The binder covers a largely helical face of inosine-5'-monophosphate dehydrogenase, where a strip of nonpolar side chains is bordered by a short loop and several positive charges. Every structure and outcome here is computed, so each verdict reflects a prediction and not an experiment.

Target sequence: MKTAAQLLKLKVMQNQPVHSIAPDQMVLEALKLMAEKNVGALPVIEEGRVVGVFSERDYARKVVLQGRSSVGTPVRAIMSAPVVTADSRQSVERCMMVMTDSHLRHLPVVDGDQLIGLLSIGDLVKEAIVEQADLIRQLEHYIRGQ

Starting binder sequence: SEALDEFVEYLKEVFEDEDPADDFAFAFIAMRLFDAGESKEEVVNVAEKRFAGKPEITREDLERLVELYFRARNQ

Modelled complex:
Amino acid sequence: MKTAAQLLKLKVMQNQPVHSIAPDQMVLEALKLMAEKNVGALPVIEEGRVVGVFSERDYARKVVLQGRSSVGTPVRAIMSAPVVTADSRQSVERCMMVMTDSHLRHLPVVDGDQLIGLLSIGDLVKEAIVEQADLIRQLEHYIRGQ
Amino acid sequence: SEALDEFVEYLKEVFEDEDPADDFAFAFIAMRLFDAGESKEEVVNVAEKRFAGKPEITREDLERLVELYFRARNQ
């Protein structure tokens, strides 16, 4: 799997649908959704477009450490914005560069203006390791078939 | 595989407060040295030097990460 879209298709096949939150919803609502769906981040969607990302890291740094209330703080106030996105056709390697250069632990993937999923550092590391193992297996298979 | 998922989950835990570059740096150290035939201990030693300035990342953390990585690659 070499593109963002291809990797996201694997996640969907593993029954990991994309969940989102609106910017006017409160941080507590986002936290409940993250706990319910067992995810560490949510894309923030407004009128069908990605406007930000909200993560457990944002909660810890921007809500807890700053003494804000999760009941009274809207996601818009502390989400990561303006959003950096990747195009669905960008390579896994390019997505890693974007995360590194922009200091992101999560990267929304879009096809045009349409959100198609959210990638994490873990997703990219896992794919890099799988690619190395598959290459070794392919070379071994090729040698044996001669 | 289950071992690979454990590795990724522990990597995320160890580097939770760090820059994304550090997660990737560890993963690439492990991949390169494993492919070069280095021992678990040598991988730990190299990683310990790389992250020496980060006291929250202990040698014990790195040892567990390397163990999980080797399990994932050897399956």
């Amino acid at each position: 799997m070499k593109t963002a879209a291809q990797l996201l298709k694997l996640k969907v096949m593993q029954n990991q649908p994309v969940h989102s939150i609106a910017p006017d919803q409160m941080v507590l609502e986002a936290l409940k959704l993250m706990a319910e769906k067992n995810v560490g981040a949510l894309p923030v969607i407004e009128e069908g477009r990605v406007v930000g990302v909200f993560s457990e890291r944002d909660y810890a740094r921007k809500v807890v450490l700053q003494g804000r209330s999760s009941v009274g703080t809207p996601v818009r106030a502390i989400m990561s914005a303006p959003v950096v996105t990747a195009d669905s056709r960008q390579s896994v390697e390019r997505c890693m560069m974007v995360m590194t250069d922009s200091h992101l632990r999560h990267l929304p993937v879009v096809d045009g203006d349409q959100l198609i999923g959210l990638l994490s550092i873990g997703d990219l590391v896992k794919e890099a390791i799988v690619e190395q193992a598959d290459l070794i297996r392919q070379l071994e298979h090729y040698i044996r078939g001669q | 595989s289950e071992a690979l998922d454990e590795f990724v989950e522990y990597l995320k835990e160890v580097f939770e407060d760090e820059d994304p570059a550090d997660d990737f740096a560890f993963a690439f150290i492990a991949m390169r040295l494993f492919d070069a035939g280095e021992s678990k201990e040598e991988v730990v030693n190299v990683a310990e030097k790389r992250f020496a300035g980060k006291p929250e990342i202990t040698r014990e953390d790195l040892e567990r990460l390397v163990e999980l990585y080797f399990r994932a690659r050897n399956q």

At the start, the binder's first two helices lie along the target's Ile121, Val125 and Ile129, and the loop between them reaches the target's Arg61, His103 and Arg105. Each step changes the running best and is compared with it.

## Step 1: E18W and A21E

Problem: What happens with E18W in the binder's loop and A21E in helix 2?

Solution: The pair is predicted to bind far worse. Originally, binder Glu18 makes a backbone hydrogen bond to target Arg105, and binder Ala21 grazes target Thr100. The variant cannot be placed reliably, so neither the bulky ring nor the new charge can be singled out.

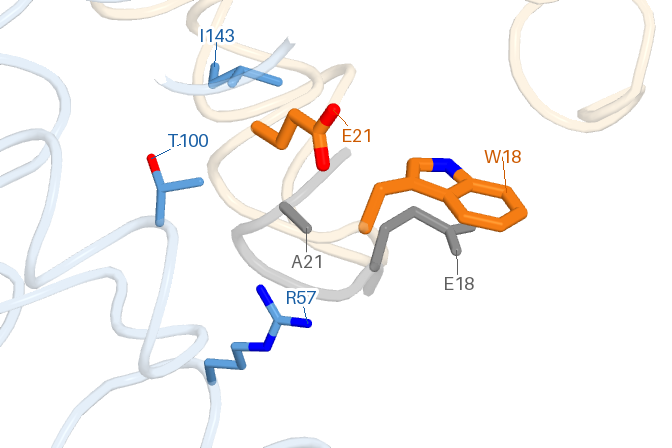
E18W and A21E with target Arg57 and Thr100, showing old side chains in gray, new ones in orange and target residues in blue. Here and below, any dashes link polar atoms that lie close in one sampled model; the text counts only contacts that most of the models share.

## Step 2: E18D and P20F

Problem: How does the loop swap E18D fare with P20F in helix 2?

Solution: A large loss is predicted, with no trustworthy placement. Binder Pro20 normally nestles against the target's His103, Leu104 and Ile121, where phenylalanine may be too big. Shortening binder Glu18, the partner of target Arg105, could also contribute.

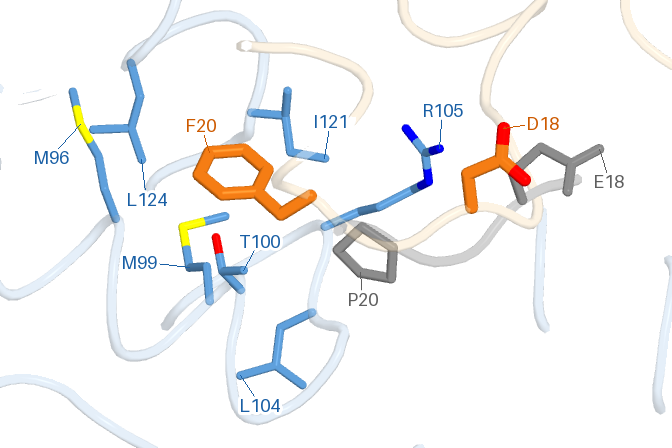
P20F and E18D with target Met99, Leu104, Arg105 and Ile121.

## Step 3: A21K

Problem: What does A21K do alone in helix 2?

Solution: It is predicted to bind better and becomes the running best. Binder Lys21 only brushes target Thr100 in this model, as alanine does, so the contacts do not explain the gain.

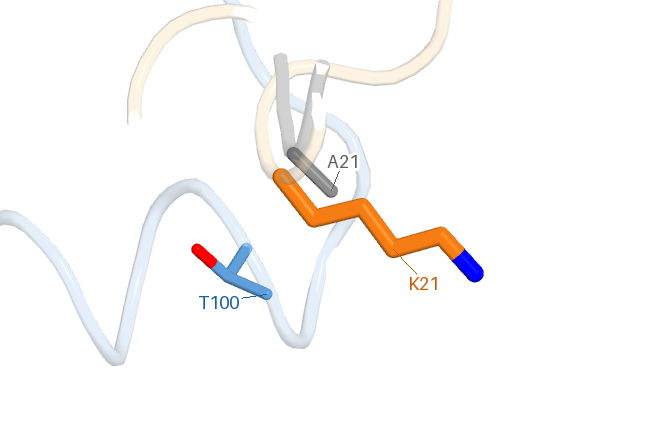
A21K beside target Thr100.

## Step 4: Y69L

Problem: What follows from Y69L in helix 4?

Solution: The result is a predicted loss. Both tyrosine and leucine rest against target Ile129, but the broader aromatic ring may cover it more fully. The binder keeps Tyr69.

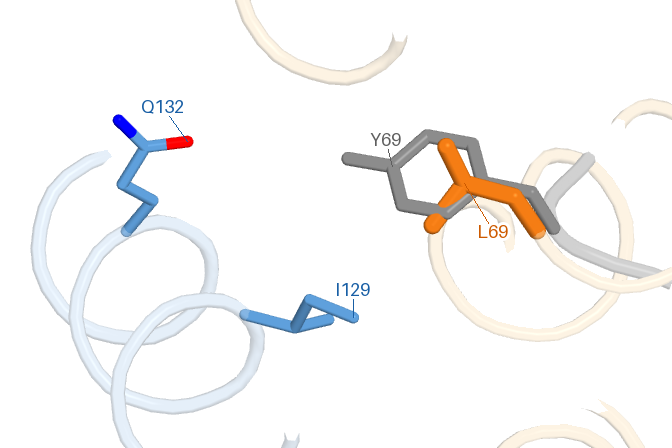
Y69L with target Ile129 and Gln132.

## Step 5: D17S and R73V

Problem: How do D17S in the loop and R73V in helix 4 affect the design?

Solution: Together they bring a predicted gain and are carried forward. In the running best, binder Asp17 forms a salt bridge with target Arg61, whereas serine just skims Arg57 and Arg61. Binder Arg73 lightly touches the target helix from Ile129 to Ile136, and valine grazes only Ile129. A new salt bridge between binder Lys12 and target Glu56 may compensate, but neither swap can claim the credit alone.

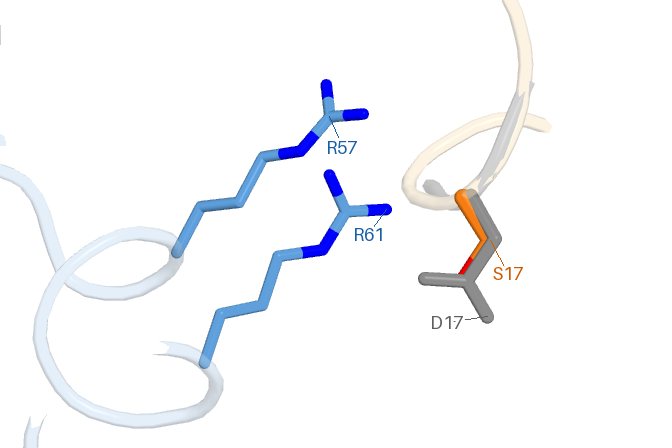
D17S with target Arg57 and Arg61.

## Step 6: A27D

Problem: What is the effect of A27D in helix 2?

Solution: This variant is predicted to bind much worse. Binder Ala27 sits against target Val125, and with aspartate no dependable arrangement emerges. Burying a charge beside a nonpolar side chain probably costs too much lost hydration.

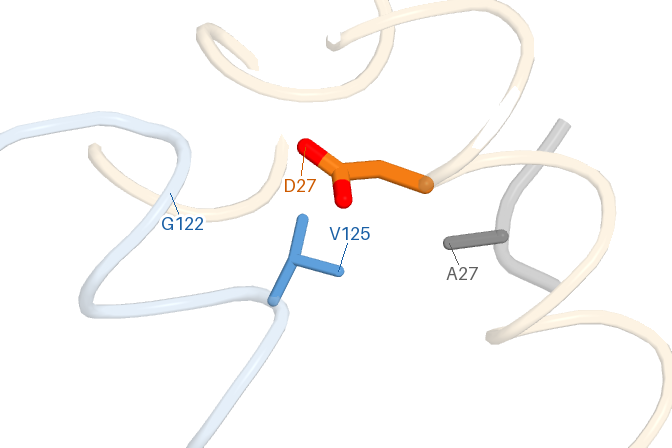
A27D laid onto the earlier design's pose, with target Gly122 and Val125.

## Step 7: E2R, D23L and D35E

Problem: What comes of E2R in helix 1 with D23L and D35E in helix 2?

Solution: The trio is predicted to bind better and forms the new running best. Binder Leu23 gives up aspartate's salt bridge with target Arg105 but offers target Ile121 a nonpolar partner, a plausible though unisolated benefit. Binder position 2 has no steady contact either way, and position 35 still grazes target Gln132.

Elsewhere, binder Glu16 gains a salt bridge and backbone hydrogen bond to target Arg57. Binder Lys12, Phe24 and Ala27 lose their contacts with target Glu56, Leu124 and Val125, respectively.

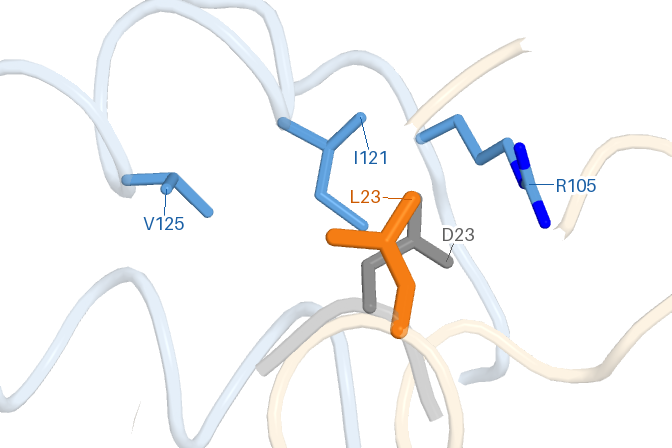
D23L with target Arg105, Ile121 and Val125.

## Step 8: L23A

Problem: How does the design respond to L23A in helix 2?

Solution: Predicted binding falls sharply, so leucine stays. Alanine hardly reaches target Ile121. Binder Phe24 and Ala27 regain target Leu124 and Val125, and binder Glu16 adds a backbone hydrogen bond to target Arg105, yet these do not make up the difference. Covering Ile121 appears to matter more.

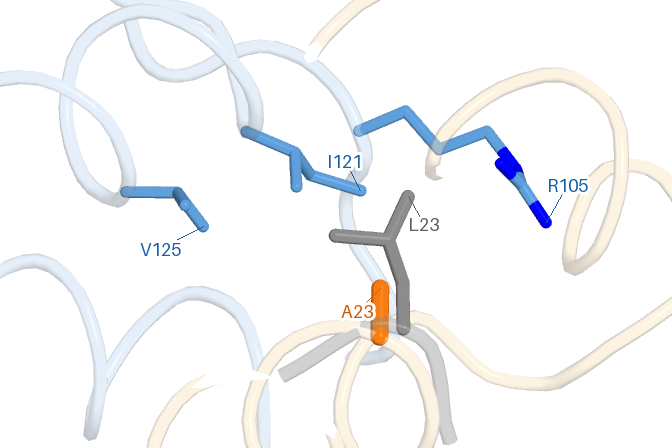
L23A with target Arg105, Ile121 and Val125.

## Step 9: L23R and E35D

Problem: What about L23R with E35D, both in helix 2?

Solution: They produce a large predicted loss and leave the binder's placement uncertain. Arginine would replace the leucine on target Ile121 and bring positive charge near target Arg105. That seems a likelier cause than shortening binder Glu35, which only brushes target Gln132, though this step cannot separate them.

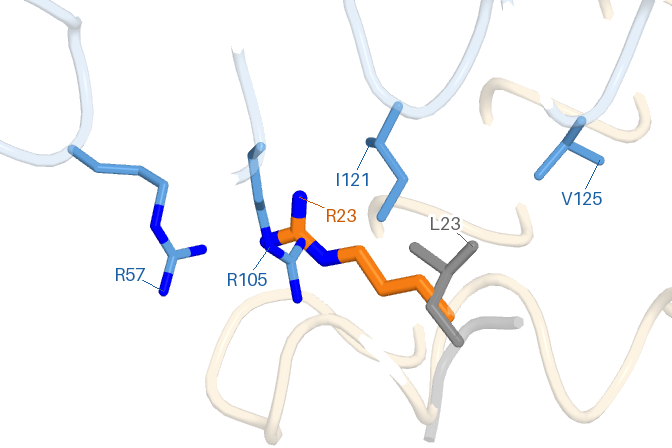
L23R laid onto the earlier design's pose, with target Arg105, Ile121 and Val125.

## Step 10: K12E and R64E

Problem: What do the charge reversals K12E in helix 1 and R64E in helix 4 do?

Solution: Predicted binding is about the same, and neither is kept. Binder Lys12 skims the target's Arg105, Ile121 and Gly122, while glutamate settles against Ile121 without forming a salt bridge. Binder position 64 has no lasting target contact with either charge.

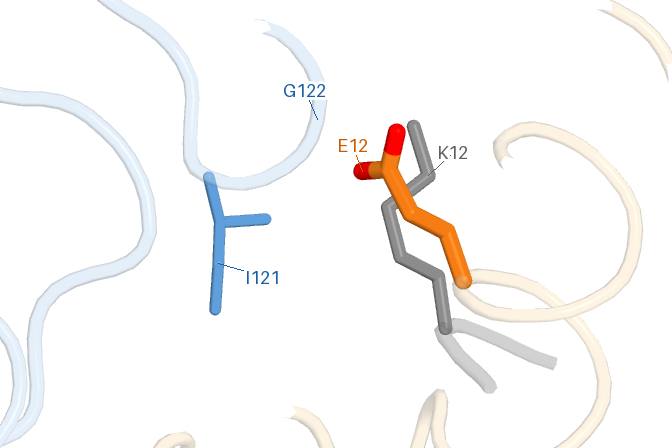
K12E with target Ile121 and Gly122.

## Step 11: K12L, S17D and R32S

Problem: How do K12L in helix 1, S17D in the loop and R32S in helix 2 combine?

Solution: The prediction hardly moves, and the running best stands. Binder Leu12 grazes the same target residues as lysine, and position 32 stays out of steady contact. Binder Asp17 restores the salt bridge to target Arg61 with no net benefit, perhaps because water competes for an exposed charge pair.

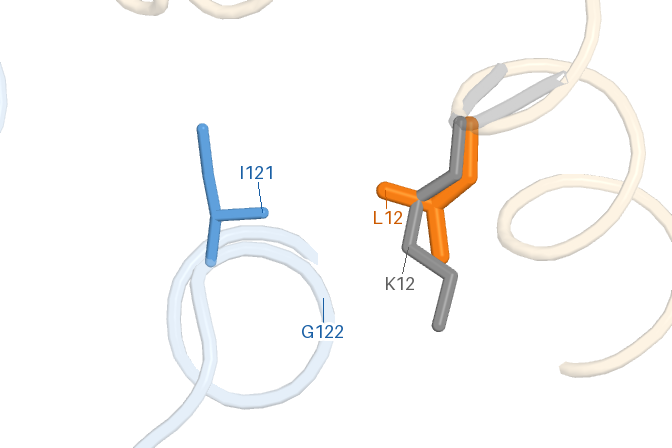
K12L with target Ile121 and Gly122.

## Step 12: F15D

Problem: What does F15D change in helix 1?

Solution: The design is predicted to bind far worse. Binder Phe15 makes a backbone hydrogen bond to target Arg105, and the aspartate variant finds no reliable position despite its complementary charge. The ring may support the binder's own fold and so hold that backbone in place.

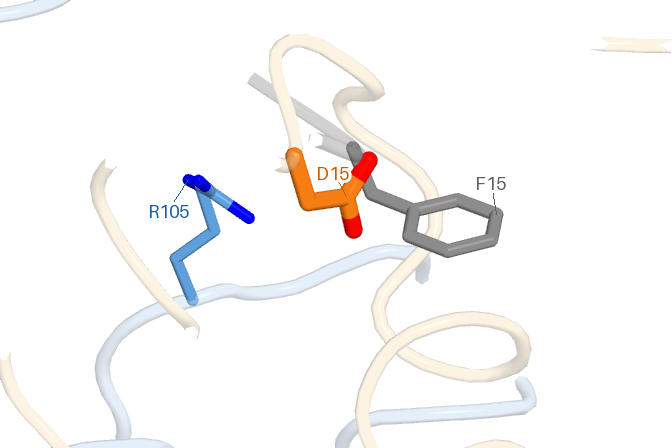
F15D beside target Arg105.

## Step 13: M31E

Problem: How does M31E in helix 2 turn out?

Solution: It causes a steep predicted loss. Binder Met31 lies across the target's Ala128, Ile129 and Gln132, with a backbone hydrogen bond to Gln132. Glutamate keeps only the packing against Gln132, suggesting that a charged tip suits the nonpolar part of this patch poorly.

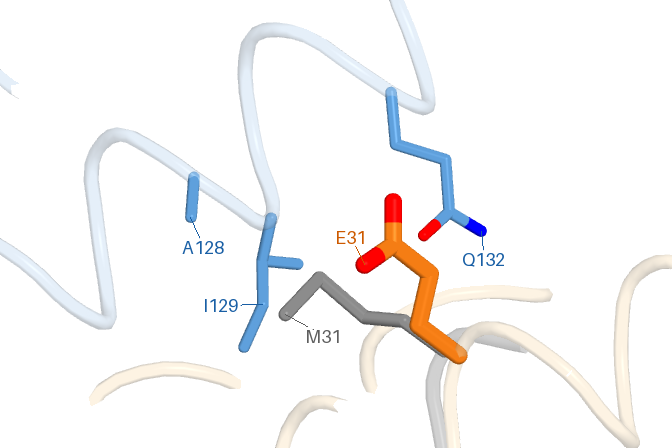
M31E with target Ala128, Ile129 and Gln132.

## Step 14: F15D and M31I

Problem: What happens when F15D in helix 1 accompanies M31I in helix 2?

Solution: Binding is predicted to be much worse. Without a credible model of the complex, the binder's contacts from position 15 to target Arg105 and from position 31 to target Ala128, Ile129 and Gln132 cannot be followed. F15D alone already gives a large loss, so this says little about isoleucine.

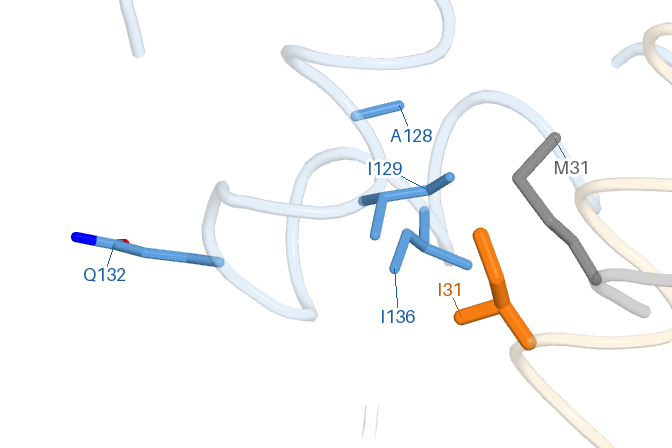
M31I with target Ala128, Ile129, Gln132 and Ile136.

## Step 15: E16K, D19F and E35F

Problem: Where do the loop swaps E16K and D19F lead, together with E35F in helix 2?

Solution: They lead to a large predicted loss. Binder Lys16 has backbone hydrogen bonds to target Arg57 and Arg105 but lacks glutamate's salt bridge with Arg57. Binder Phe19 leans on target His103 in place of aspartate's hydrogen bond, and binder Phe35 reaches target Ile136 and Leu139. The added nonpolar contact apparently fails to repay the lost polar pairings, though each swap's share is unknown.

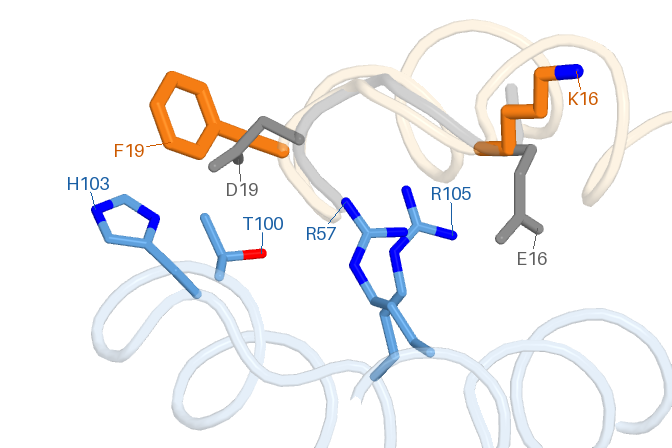
E16K and D19F with target Arg57, His103 and Arg105.

## Step 16: E16K and K21Y

Problem: How does E16K in the loop fare with K21Y in helix 2?

Solution: This pair is predicted to bind worse. Binder Lys16 keeps the backbone hydrogen bond to target Arg57 but loses the salt bridge. Binder Tyr21 rests on target Thr100, as Lys21 does in the running best. The charge reversal is the likelier cause, although it is never tested alone.

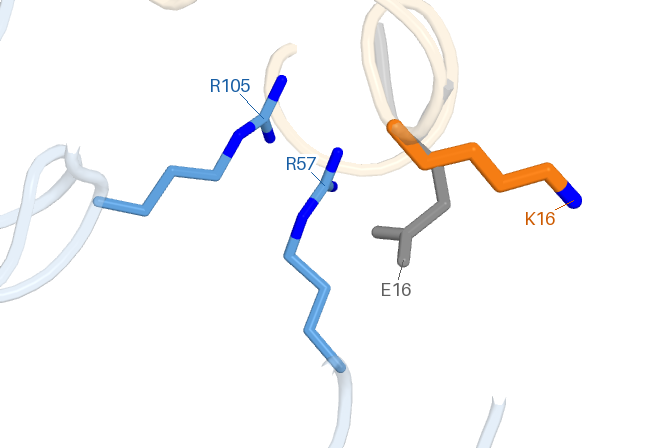
E16K with target Arg57 and Arg105.

## Step 17: L4R, P20L and L23Q

Problem: What results from L4R in helix 1 with P20L and L23Q in helix 2?

Solution: A heavy loss is predicted, and no convincing complex forms. Binder Leu4 normally meets target Lys126 and Ile129, Pro20 fits against target His103, Leu104 and Ile121, and Leu23 covers Ile121. Like-charge repulsion, crowding or lost nonpolar contact could each be responsible.

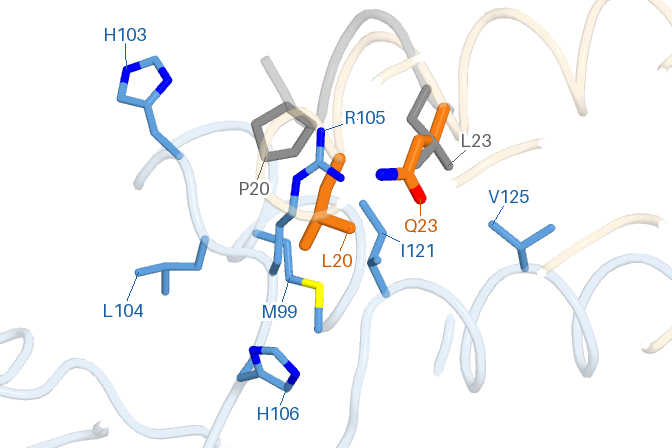
P20L and L23Q laid onto the earlier design's pose, with target His103, Leu104 and Ile121.

## Step 18: E35D

Problem: What does E35D do by itself in helix 2?

Solution: Predicted binding is essentially unchanged, and the binder keeps Glu35. Glutamate brushes target Gln132, and aspartate brushes Gln132 and Ile136. This tolerance points to L23R as the cause of the loss in step 9.

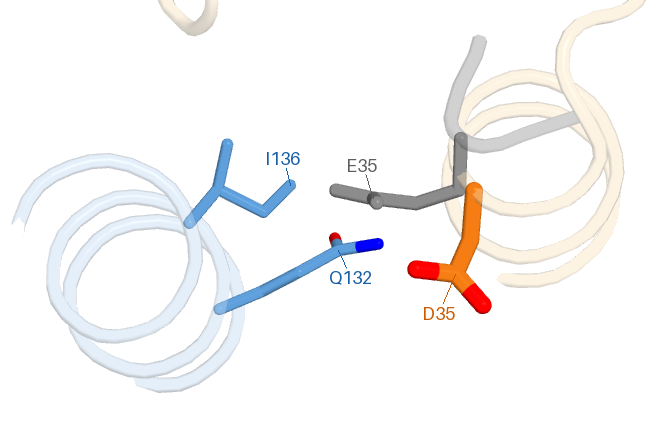
E35D with target Gln132 and Ile136.

## The resulting design

The best design overall comes from step 7 and carries E2R, D17S, A21K, D23L, D35E and R73V. It is predicted to bind far better than the start, with a confidently modelled interface.

Final binder sequence: SRALDEFVEYLKEVFESEDPKDLFAFAFIAMRLFEAGESKEEVVNVAEKRFAGKPEITREDLERLVELYFRAVNQ

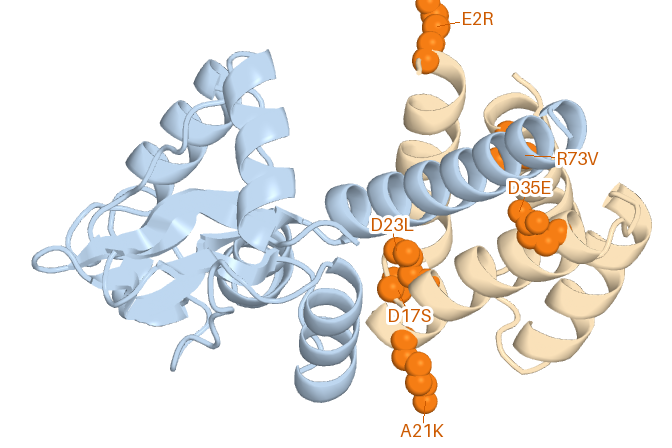
The whole final complex, with the target in pale blue, the binder in pale orange and side chains that differ from the start as orange spheres.

## What this target wants from a binder

The predictions favor nonpolar cover for the target helix from Ile121 to Ile129. Single swaps support leucine over alanine at binder position 23 against Ile121, methionine over glutamate at 31 against Ala128 and Ile129, and tyrosine over leucine at 69 against Ile129. Binder Leu4, Phe7, Val8, Leu11 and Phe24 complete this cover, and Phe24 and Phe28 reach target Met96, though none of these is tested alone.

Around that core, the predictions favor binder Phe15 and Lys21, and less certainly a compact Pro20. The target's basic edge appears to suit binder Glu16 at Arg57, Asp19 at His103 and backbone hydrogen bonds to Arg105, while the salt bridge to Arg61 seems optional. Binder positions 12, 32, 35 and 64 look tolerant of modest changes.

The changes to avoid, by these predictions, are acidic side chains at binder positions 15, 27 and 31, a small or positive one at 23, and probably a positive one at 16.